Interviewer: The starting design is a 76-residue helical minibinder: SEITERLAIRLIEVIAPYVNENVKKLLRRHRRTLEDGGASREEKRRVVEKLIMLARIFAPKDEEAQRLARELERRL

Its target is a bacterial antibiotic biosynthesis monooxygenase: MTVNVLAHFVARADRAEQLATLLTGLIAPTRAEAGCRMYTLWRNREDPRRFTMVETWDSDAALDTHLATPHVQNAVTKLDELLDEPLRLERCSNCGG

Computed backbone of the complex, before any changes:
Amino acid sequence: MTVNVLAHFVARADRAEQLATLLTGLIAPTRAEAGCRMYTLWRNREDPRRFTMVETWDSDAALDTHLATPHVQNAVTKLDELLDEPLRLERCSNCGG
Amino acid sequence: SEITERLAIRLIEVIAPYVNENVKKLLRRHRRTLEDGGASREEKRRVVEKLIMLARIFAPKDEEAQRLARELERRL
Repeated sequence: MTVNVLAHFVARADRAEQLATLLTGLIAPTRAEAGCRMYTLWRNREDPRRFTMVETWDSDAALDTHLATPHVQNAVTKLDELLDEPLRLERCSNCGG
Repeated sequence: SEITERLAIRLIEVIAPYVNENVKKLLRRHRRTLEDGGASREEKRRVVEKLIMLARIFAPKDEEAQRLARELERRL
């Protein structure tokens, strides 16, 4: 069963472009992973400090593998300095569409 | 509180096996903040929030990690 993920980020003041660069840099390596169906970064139009990574994975195992990769784990250490609040990660089942 | 700090330090220990050395360095810095008598209540609270986040990301199926994260969240 596929799993959908919404990861919500809020940048600190004056760090939104650094956060955008960091998150954009995850896209190519993540899309190259087996089991990645979708990995797309959205930026909120009304509050450009807010970003959401919208993800679809083939399985929980594919997501677990993704989270163990160096590109994710190293990004997490850099996020500590860029985020105004802890990242919110929601794991969802597809229930329509 | 001293209980909240002990629970947070235990959570660091429980999630450490799930992360690479760079994230472990981050966890050690958070531990130092929790153990620092000079760190403000707000600084320690922010560390606890980050640890809850890391537990949810990296150890979602670890029963002890999730129990500690829920207890810490209640204490915030």

How does the binder sit?

Designer: Its second and third helices and neighboring loops lie against a patch of target helix, strand and loop. Binder Asn20 hydrogen-bonds to target Gln73 and Asn74, while binder Arg29 and Lys50 form salt bridges with target Asp80. Binder Met53, Ile57 and Phe58 cover a largely nonpolar stretch including target Val76, Pro86 and Leu87. All structures and binding outcomes here are computed, with no experiment behind them.

Interviewer: Binder Leu26, in the second helix, rests against target Asp80. What is p.Leu26Val predicted to do to binding?

Designer: It weakens it, so the start remains the incumbent, our best so far. Valine meets target Thr77 instead, and binder Asn20 loses its bond to target Asn74. The shorter side chain probably cannot span the same gap.

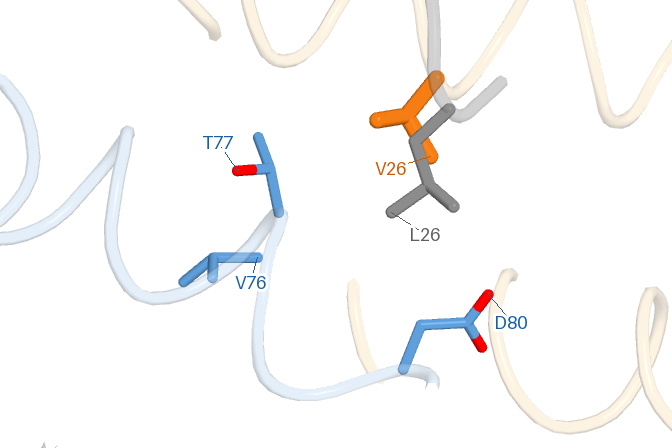
Binder p.Leu26Val beside target Val76, Thr77 and Asp80, with the old side chain gray, the new orange and target residues blue. Only one of the repeated predictions is pictured each time, with dashes for its possible hydrogen bonds; the discussion ignores those that don't recur across predictions.

Interviewer: In the third helix, Lys50 pairs with target Asp80 and Leu54 grazes target Val76. Is the p.Lys50Gln, p.Leu54Asn mutant expected to bind worse?

Designer: Yes, far worse, with no reliable placement on the target. Losing a charge pair or making a nonpolar helix position polar could each be responsible.

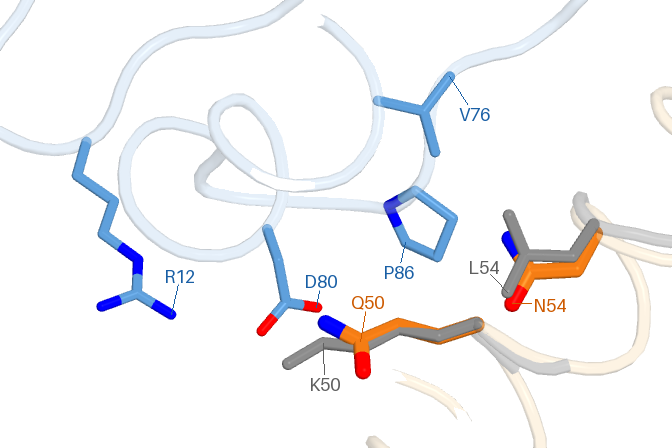
p.Lys50Gln and p.Leu54Asn, overlaid on the earlier pose, near target Arg12, Val76, Asp80 and Pro86.

Interviewer: Loop residue Val19 brushes target Gln73, and Leu26 leans on target Asp80. Does p.Val19Gln with p.Leu26His reduce predicted affinity?

Designer: Yes, sharply. The glutamine hydrogen-bonds to target Gln73 and the histidine meets target Thr77, but binder Tyr18, Asn20 and Arg29 lose polar links to target Gln73, Asn74 and Asp80, respectively. Those losses seem to outweigh the gain.

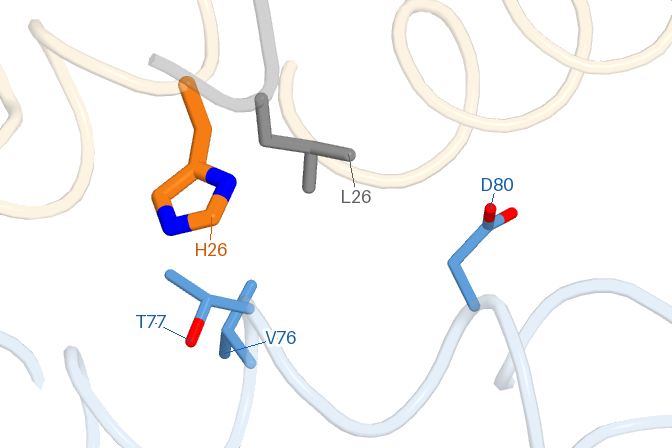
p.Leu26His beside target Val76, Thr77 and Asp80.

Interviewer: His30, in the second helix, hardly reaches target Asp80. Arg56, in the third, makes a backbone hydrogen bond with target Arg91. What do p.His30Phe and p.Arg56Gln do?

Designer: Nothing notable; predicted binding holds steady, and neither is kept. Phenylalanine settles against target Asp80. The bond at 56 survives, presumably because it uses the binder's backbone.

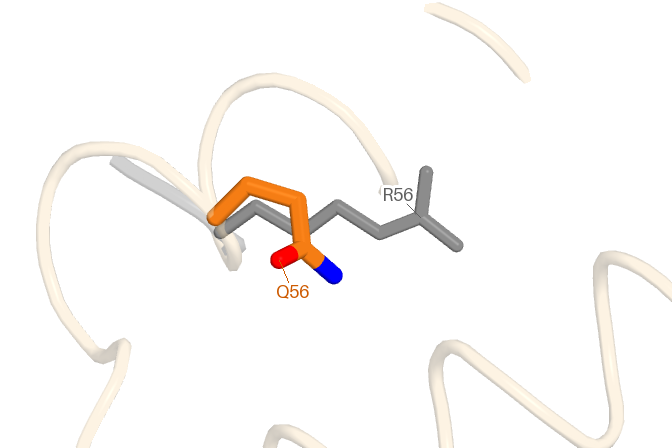
p.Arg56Gln, with no target residue near enough to draw.

Interviewer: From those same residues and contacts, is the p.His30Trp, p.Arg56Lys mutant going to bind worse?

Designer: No, it is predicted to bind better and becomes the incumbent. Tryptophan lies against target Asp80, and lysine keeps the backbone bond. Binder Val23 gains target Val76 and binder Ile57 gains target Leu89, though binder Lys50 packs less against Asp80. The broader ring may improve the fit, but the mutations share the credit.

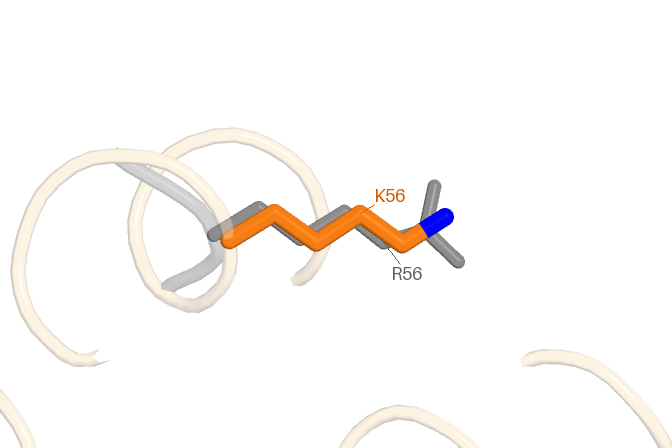
p.Arg56Lys, with no target residue within drawing range.

Interviewer: In the third helix, Met53 covers target Pro86 and Leu87. Ile57 contacts target Leu67, Leu87 and Leu89, and its backbone bonds to target Arg91. Do p.Met53Gly and p.Ile57Asp reduce affinity?

Designer: Yes, predicted affinity plunges. Glycine makes no lasting contact, and aspartate keeps only target Leu89 and the backbone bond. Stripping nonpolar cover and putting a charge among leucines are both plausible costs.

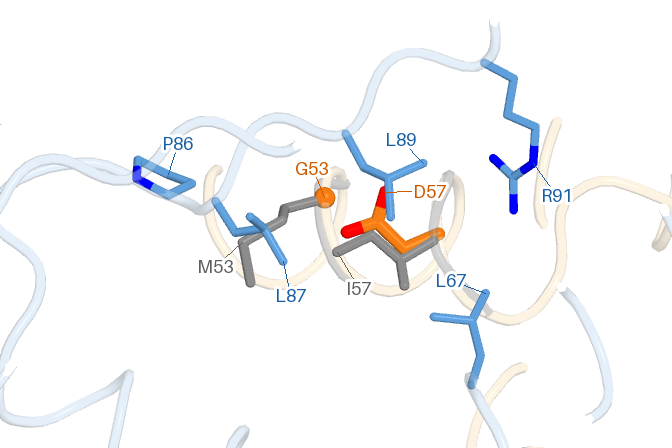
p.Met53Gly and p.Ile57Asp near target Leu67, Pro86, Leu87, Leu89 and Arg91.

Interviewer: Glu35, in the second helix, has no stable contact with the target. What does p.Glu35Leu do?

Designer: Modelled binding hardly moves, and the incumbent stays. Leucine also sits clear of the target, which probably explains it.

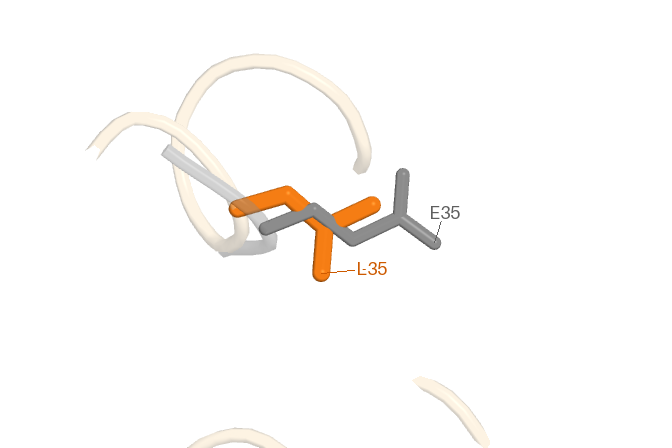
p.Glu35Leu, with no target residue nearby to show.

Interviewer: Loop residue Asn20 packs against target Gln73, bonds to it through the backbone, and hydrogen-bonds to target Asn74. Will the p.Asn20Trp mutant bind worse?

Designer: Yes, much worse in the prediction. Tryptophan holds target Gln73 and reaches Pro70 but loses Asn74. Despite some gains elsewhere, binder Val23, Lys56 and Ile57 shed contacts too. The bulky ring seems to sacrifice a well-placed bond and shift the binder.

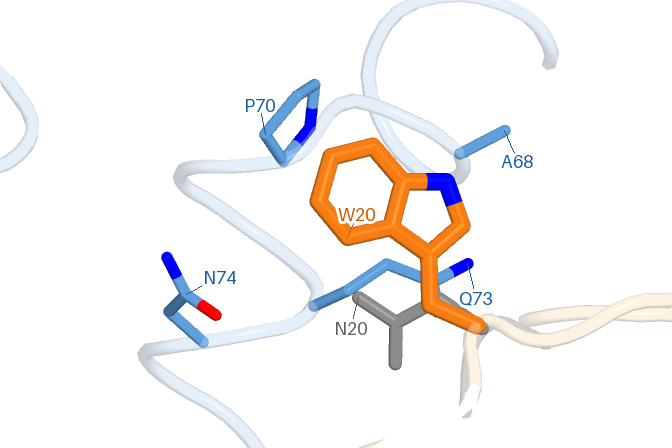
p.Asn20Trp among target Ala68, Pro70, Gln73 and Asn74.

Interviewer: Ile57 sits among target Leu67, Leu87 and Leu89. Does p.Ile57Gly alone reduce affinity?

Designer: Yes, the computed drop is large. Glycine only skims target Leu67 and Arg91. Binder Arg46 finds the backbone of target Asp84, but binder Met53 loses target Pro86, and the backbone bonds from 56 and 57 to Arg91 go. Nonpolar bulk here probably seats this end of the helix.

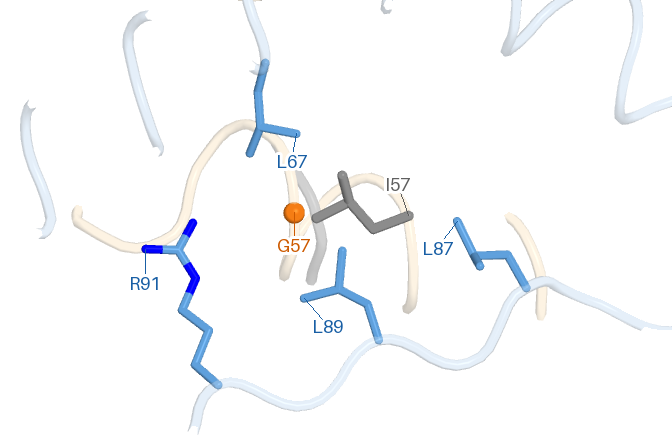
p.Ile57Gly near target Leu67, Leu87, Leu89 and Arg91.

Interviewer: Asn22, in the second helix, hydrogen-bonds to target Asn74. Glu49, in the third, grazes target Pro86. What do p.Asn22Tyr and p.Glu49Tyr do?

Designer: They greatly weaken predicted binding. Tyr49 packs against target Pro86, but Tyr22 merely brushes target Asn74 and Thr77. The lost bond may contribute, though either ring could fit poorly.

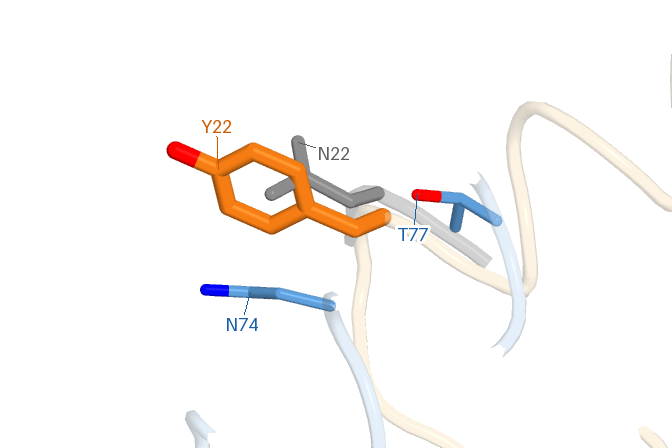
p.Asn22Tyr beside target Asn74 and Thr77.

Interviewer: Asn20 engages target Gln73 and Asn74, and Leu26 rests on target Asp80. Is the p.Asn20Gln, p.Leu26Ala mutant expected to bind worse?

Designer: Yes, far worse, and its position on the target becomes uncertain. Glutamine may put the amide too far out, while alanine may leave a gap.

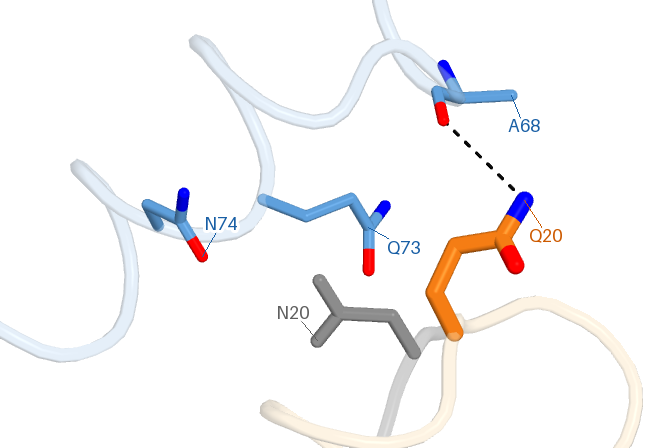
p.Asn20Gln near target Ala68, Gln73 and Asn74.

Interviewer: Does p.Ile57Val, at the position facing target Leu67, Leu87 and Leu89, reduce affinity?

Designer: No, predicted affinity rises, making this the incumbent. Valine gives up target Leu87 but keeps Leu67, Leu89 and the backbone bond to Arg91. Binder Leu26 gains target Thr77, while binder Val23 leaves target Gln73. Trimming a methyl group may let the helix settle while preserving nonpolar cover.

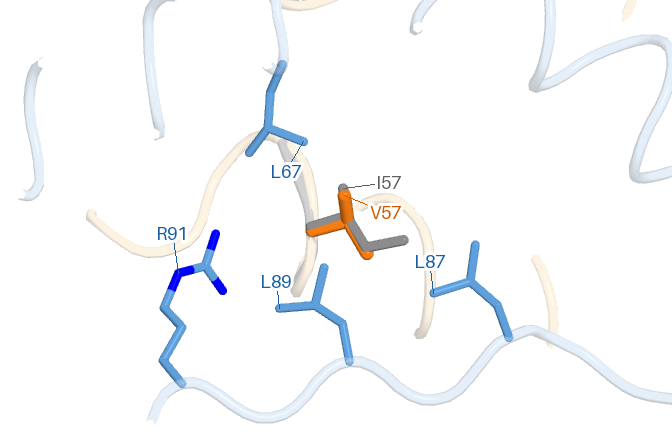
p.Ile57Val among target Leu67, Leu87, Leu89 and Arg91.

Interviewer: Leu26 now touches target Thr77 and Asp80, and Arg29 just skirts target Asp80. What do p.Leu26Phe and p.Arg29His do?

Designer: Predicted binding falls steeply. Phenylalanine keeps leucine's partners, histidine has no steady partner, and binder Trp30 comes off target Asp80. Binder Lys50 and Val57 gain some packing, but the ring at 26 may crowd out the tryptophan.

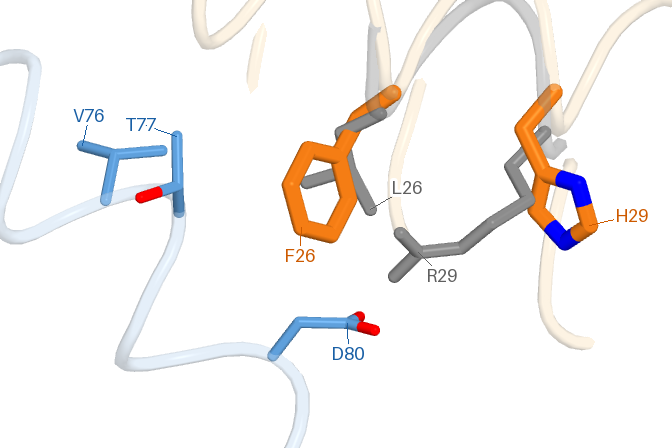
p.Leu26Phe and p.Arg29His near target Val76, Thr77 and Asp80.

Interviewer: In the loops, Val19 lightly touches target Gln73, as Lys61 does target Asp60. Is the p.Val19Phe, p.Lys61His mutant going to bind worse?

Designer: No, better by prediction, and both mutations join the incumbent. Histidine hydrogen-bonds to target Asp64, while phenylalanine still only grazes target Gln73. Binder Tyr18 regains its backbone bond to Gln73 and binder Phe58 gains target Val72, though binder Asn22 releases target Asn74. The new bonds may help, but neither mutation is isolated.

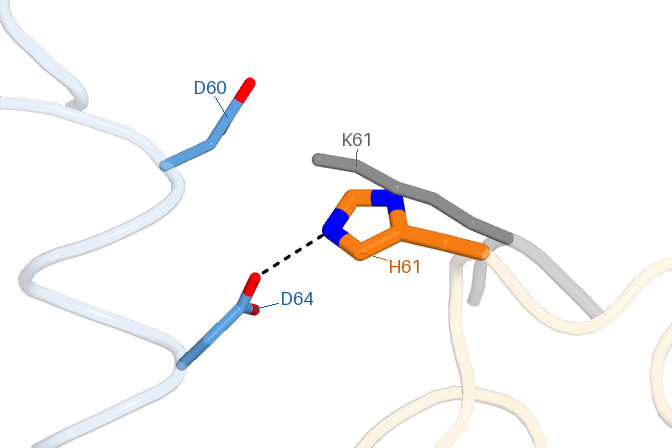
p.Lys61His beside target Asp60 and Asp64.

Interviewer: In the third helix, Glu49 brushes target Pro86, and Phe58 nestles against target Leu67, Val72 and Val76. Do p.Glu49Gln and p.Phe58Val reduce affinity?

Designer: Yes, heavily, in the prediction. Glutamine stays marginal, and Val58 scarcely reaches target Leu67, although binder Val57 packs there. The likely cost is the nonpolar space the ring leaves empty.

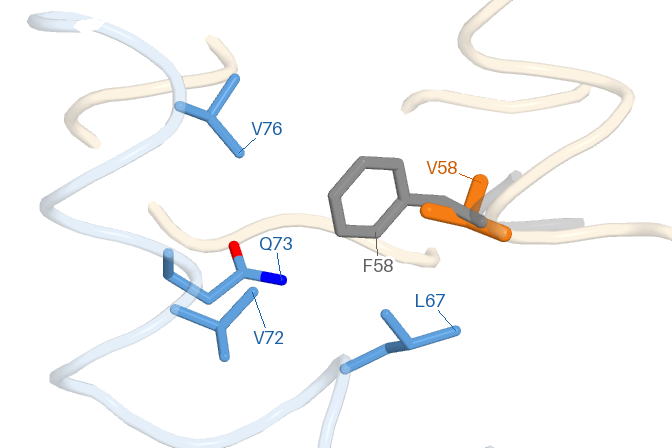
p.Phe58Val near target Leu67, Val72, Gln73 and Val76.

Interviewer: Glu5, in the first helix, and Ala69, in the fourth, make no lasting target contact. What do p.Glu5Ala and p.Ala69Val do?

Designer: Computed binding is about the same, and neither is kept. Both replacements stay off the interface, so they presumably have little to change.

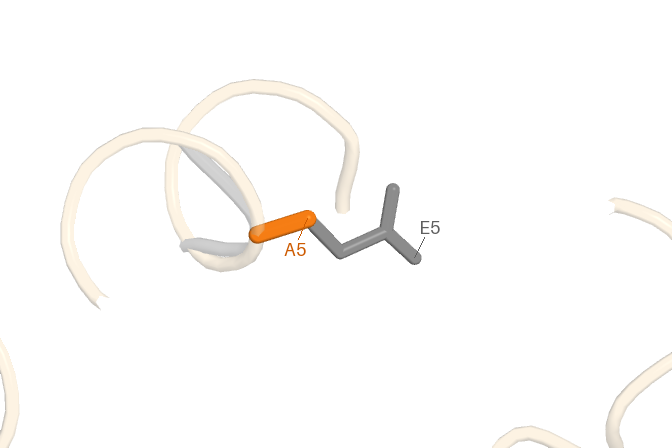
p.Glu5Ala, with no target residue close enough to appear.

Interviewer: Asn20 holds target Gln73 and Asn74. Val57 packs against target Leu89 and bonds to target Arg91. Is the p.Asn20Glu, p.Val57Gln mutant expected to bind worse?

Designer: Yes, by a wide margin. Glutamate keeps target Gln73 but loses Asn74, and glutamine keeps target Leu89 but loses Arg91. Binder Asn22 picks up Asn74, yet binder Tyr18, Lys56 and His61 lose hydrogen bonds. Both ends of the interface seem to loosen.

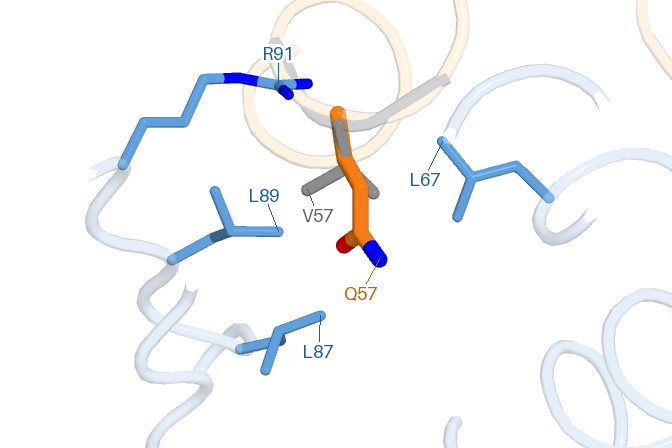
p.Val57Gln among target Leu67, Leu87, Leu89 and Arg91.

Interviewer: Trp30 lies on target Asp80, and loop residue Pro60 on target Arg91. Do p.Trp30Arg and p.Pro60Trp reduce affinity?

Designer: Yes, predicted affinity decreases. Yet arginine forms a salt bridge with target Asp80, and the new tryptophan touches target Asp60, Leu63 and Arg91 and hydrogen-bonds to Asp64. The contacts don't explain the decline; losing proline's rigidity is one possibility.

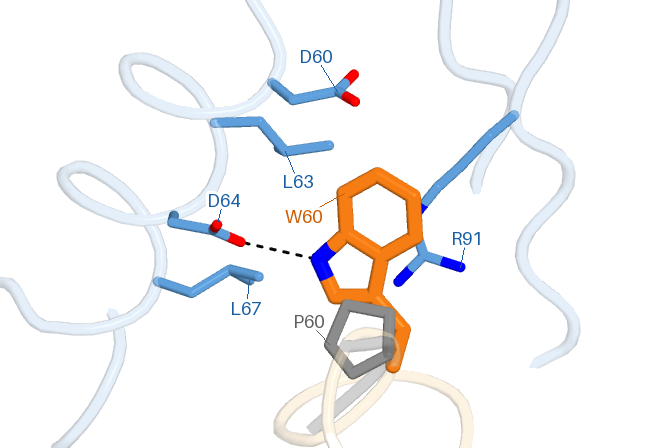
p.Pro60Trp among target Asp60, Leu63, Asp64, Leu67 and Arg91.

Interviewer: Asn20 bonds to target Gln73 and Asn74, and Phe58 covers target Leu67, Val72 and Val76. What do p.Asn20Tyr and p.Phe58Val do?

Designer: They weaken predicted binding severely. Tyrosine keeps target Gln73 and reaches Pro70 but loses Asn74, while valine hardly meets target Leu67. Contacts grow near binder residue 20, but the backbone bonds to target Arg91 vanish. Both mutations probably contribute, given the earlier mutants.

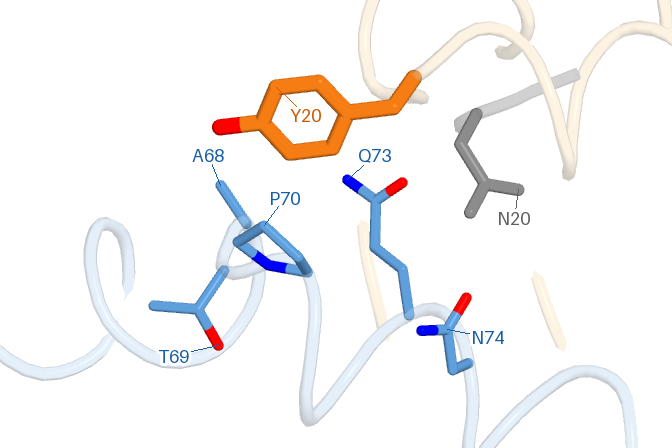
p.Asn20Tyr near target Ala68, Thr69, Pro70, Gln73 and Asn74.

Interviewer: Which design comes out best overall?

Designer: The one carrying p.Val19Phe, p.His30Trp, p.Arg56Lys, p.Ile57Val and p.Lys61His. It is predicted to bind far better than the start, with a confidently modelled interface: SEITERLAIRLIEVIAPYFNENVKKLLRRWRRTLEDGGASREEKRRVVEKLIMLAKVFAPHDEEAQRLARELERRL

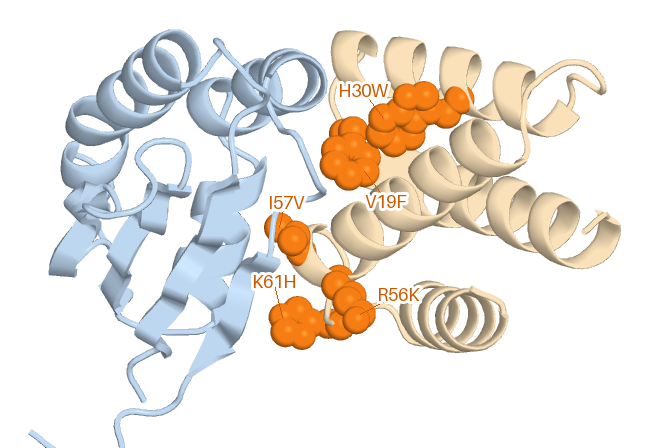
The final complex, target pale blue and binder pale orange, with side chains that differ from the start as orange spheres.

Interviewer: What does this target want from a binder?

Designer: The predictions favor nonpolar side chains of the right size along the third helix: valine at 57 against target Leu89, phenylalanine at 58 against target Leu67, Val72 and Val76, and methionine at 53 over target Pro86 and Leu87. The binder's backbone at 56 and 57 should reach target Arg91.

They also favor a compact asparagine at 20 for target Gln73 and Asn74, and leucine at 26 against target Thr77 and Asp80. Trp30 and Lys50 beside target Asp80, and His61 bonding to target Asp64, belong to the best design, though they are only tested in paired changes.

They argue against larger residues at 20, glycine or polar residues at 57, and shrinking 26 or 58, although several of those cases involve a second mutation. Extra contacts alone do not ensure better predicted binding, and the mutations away from the interface offer little.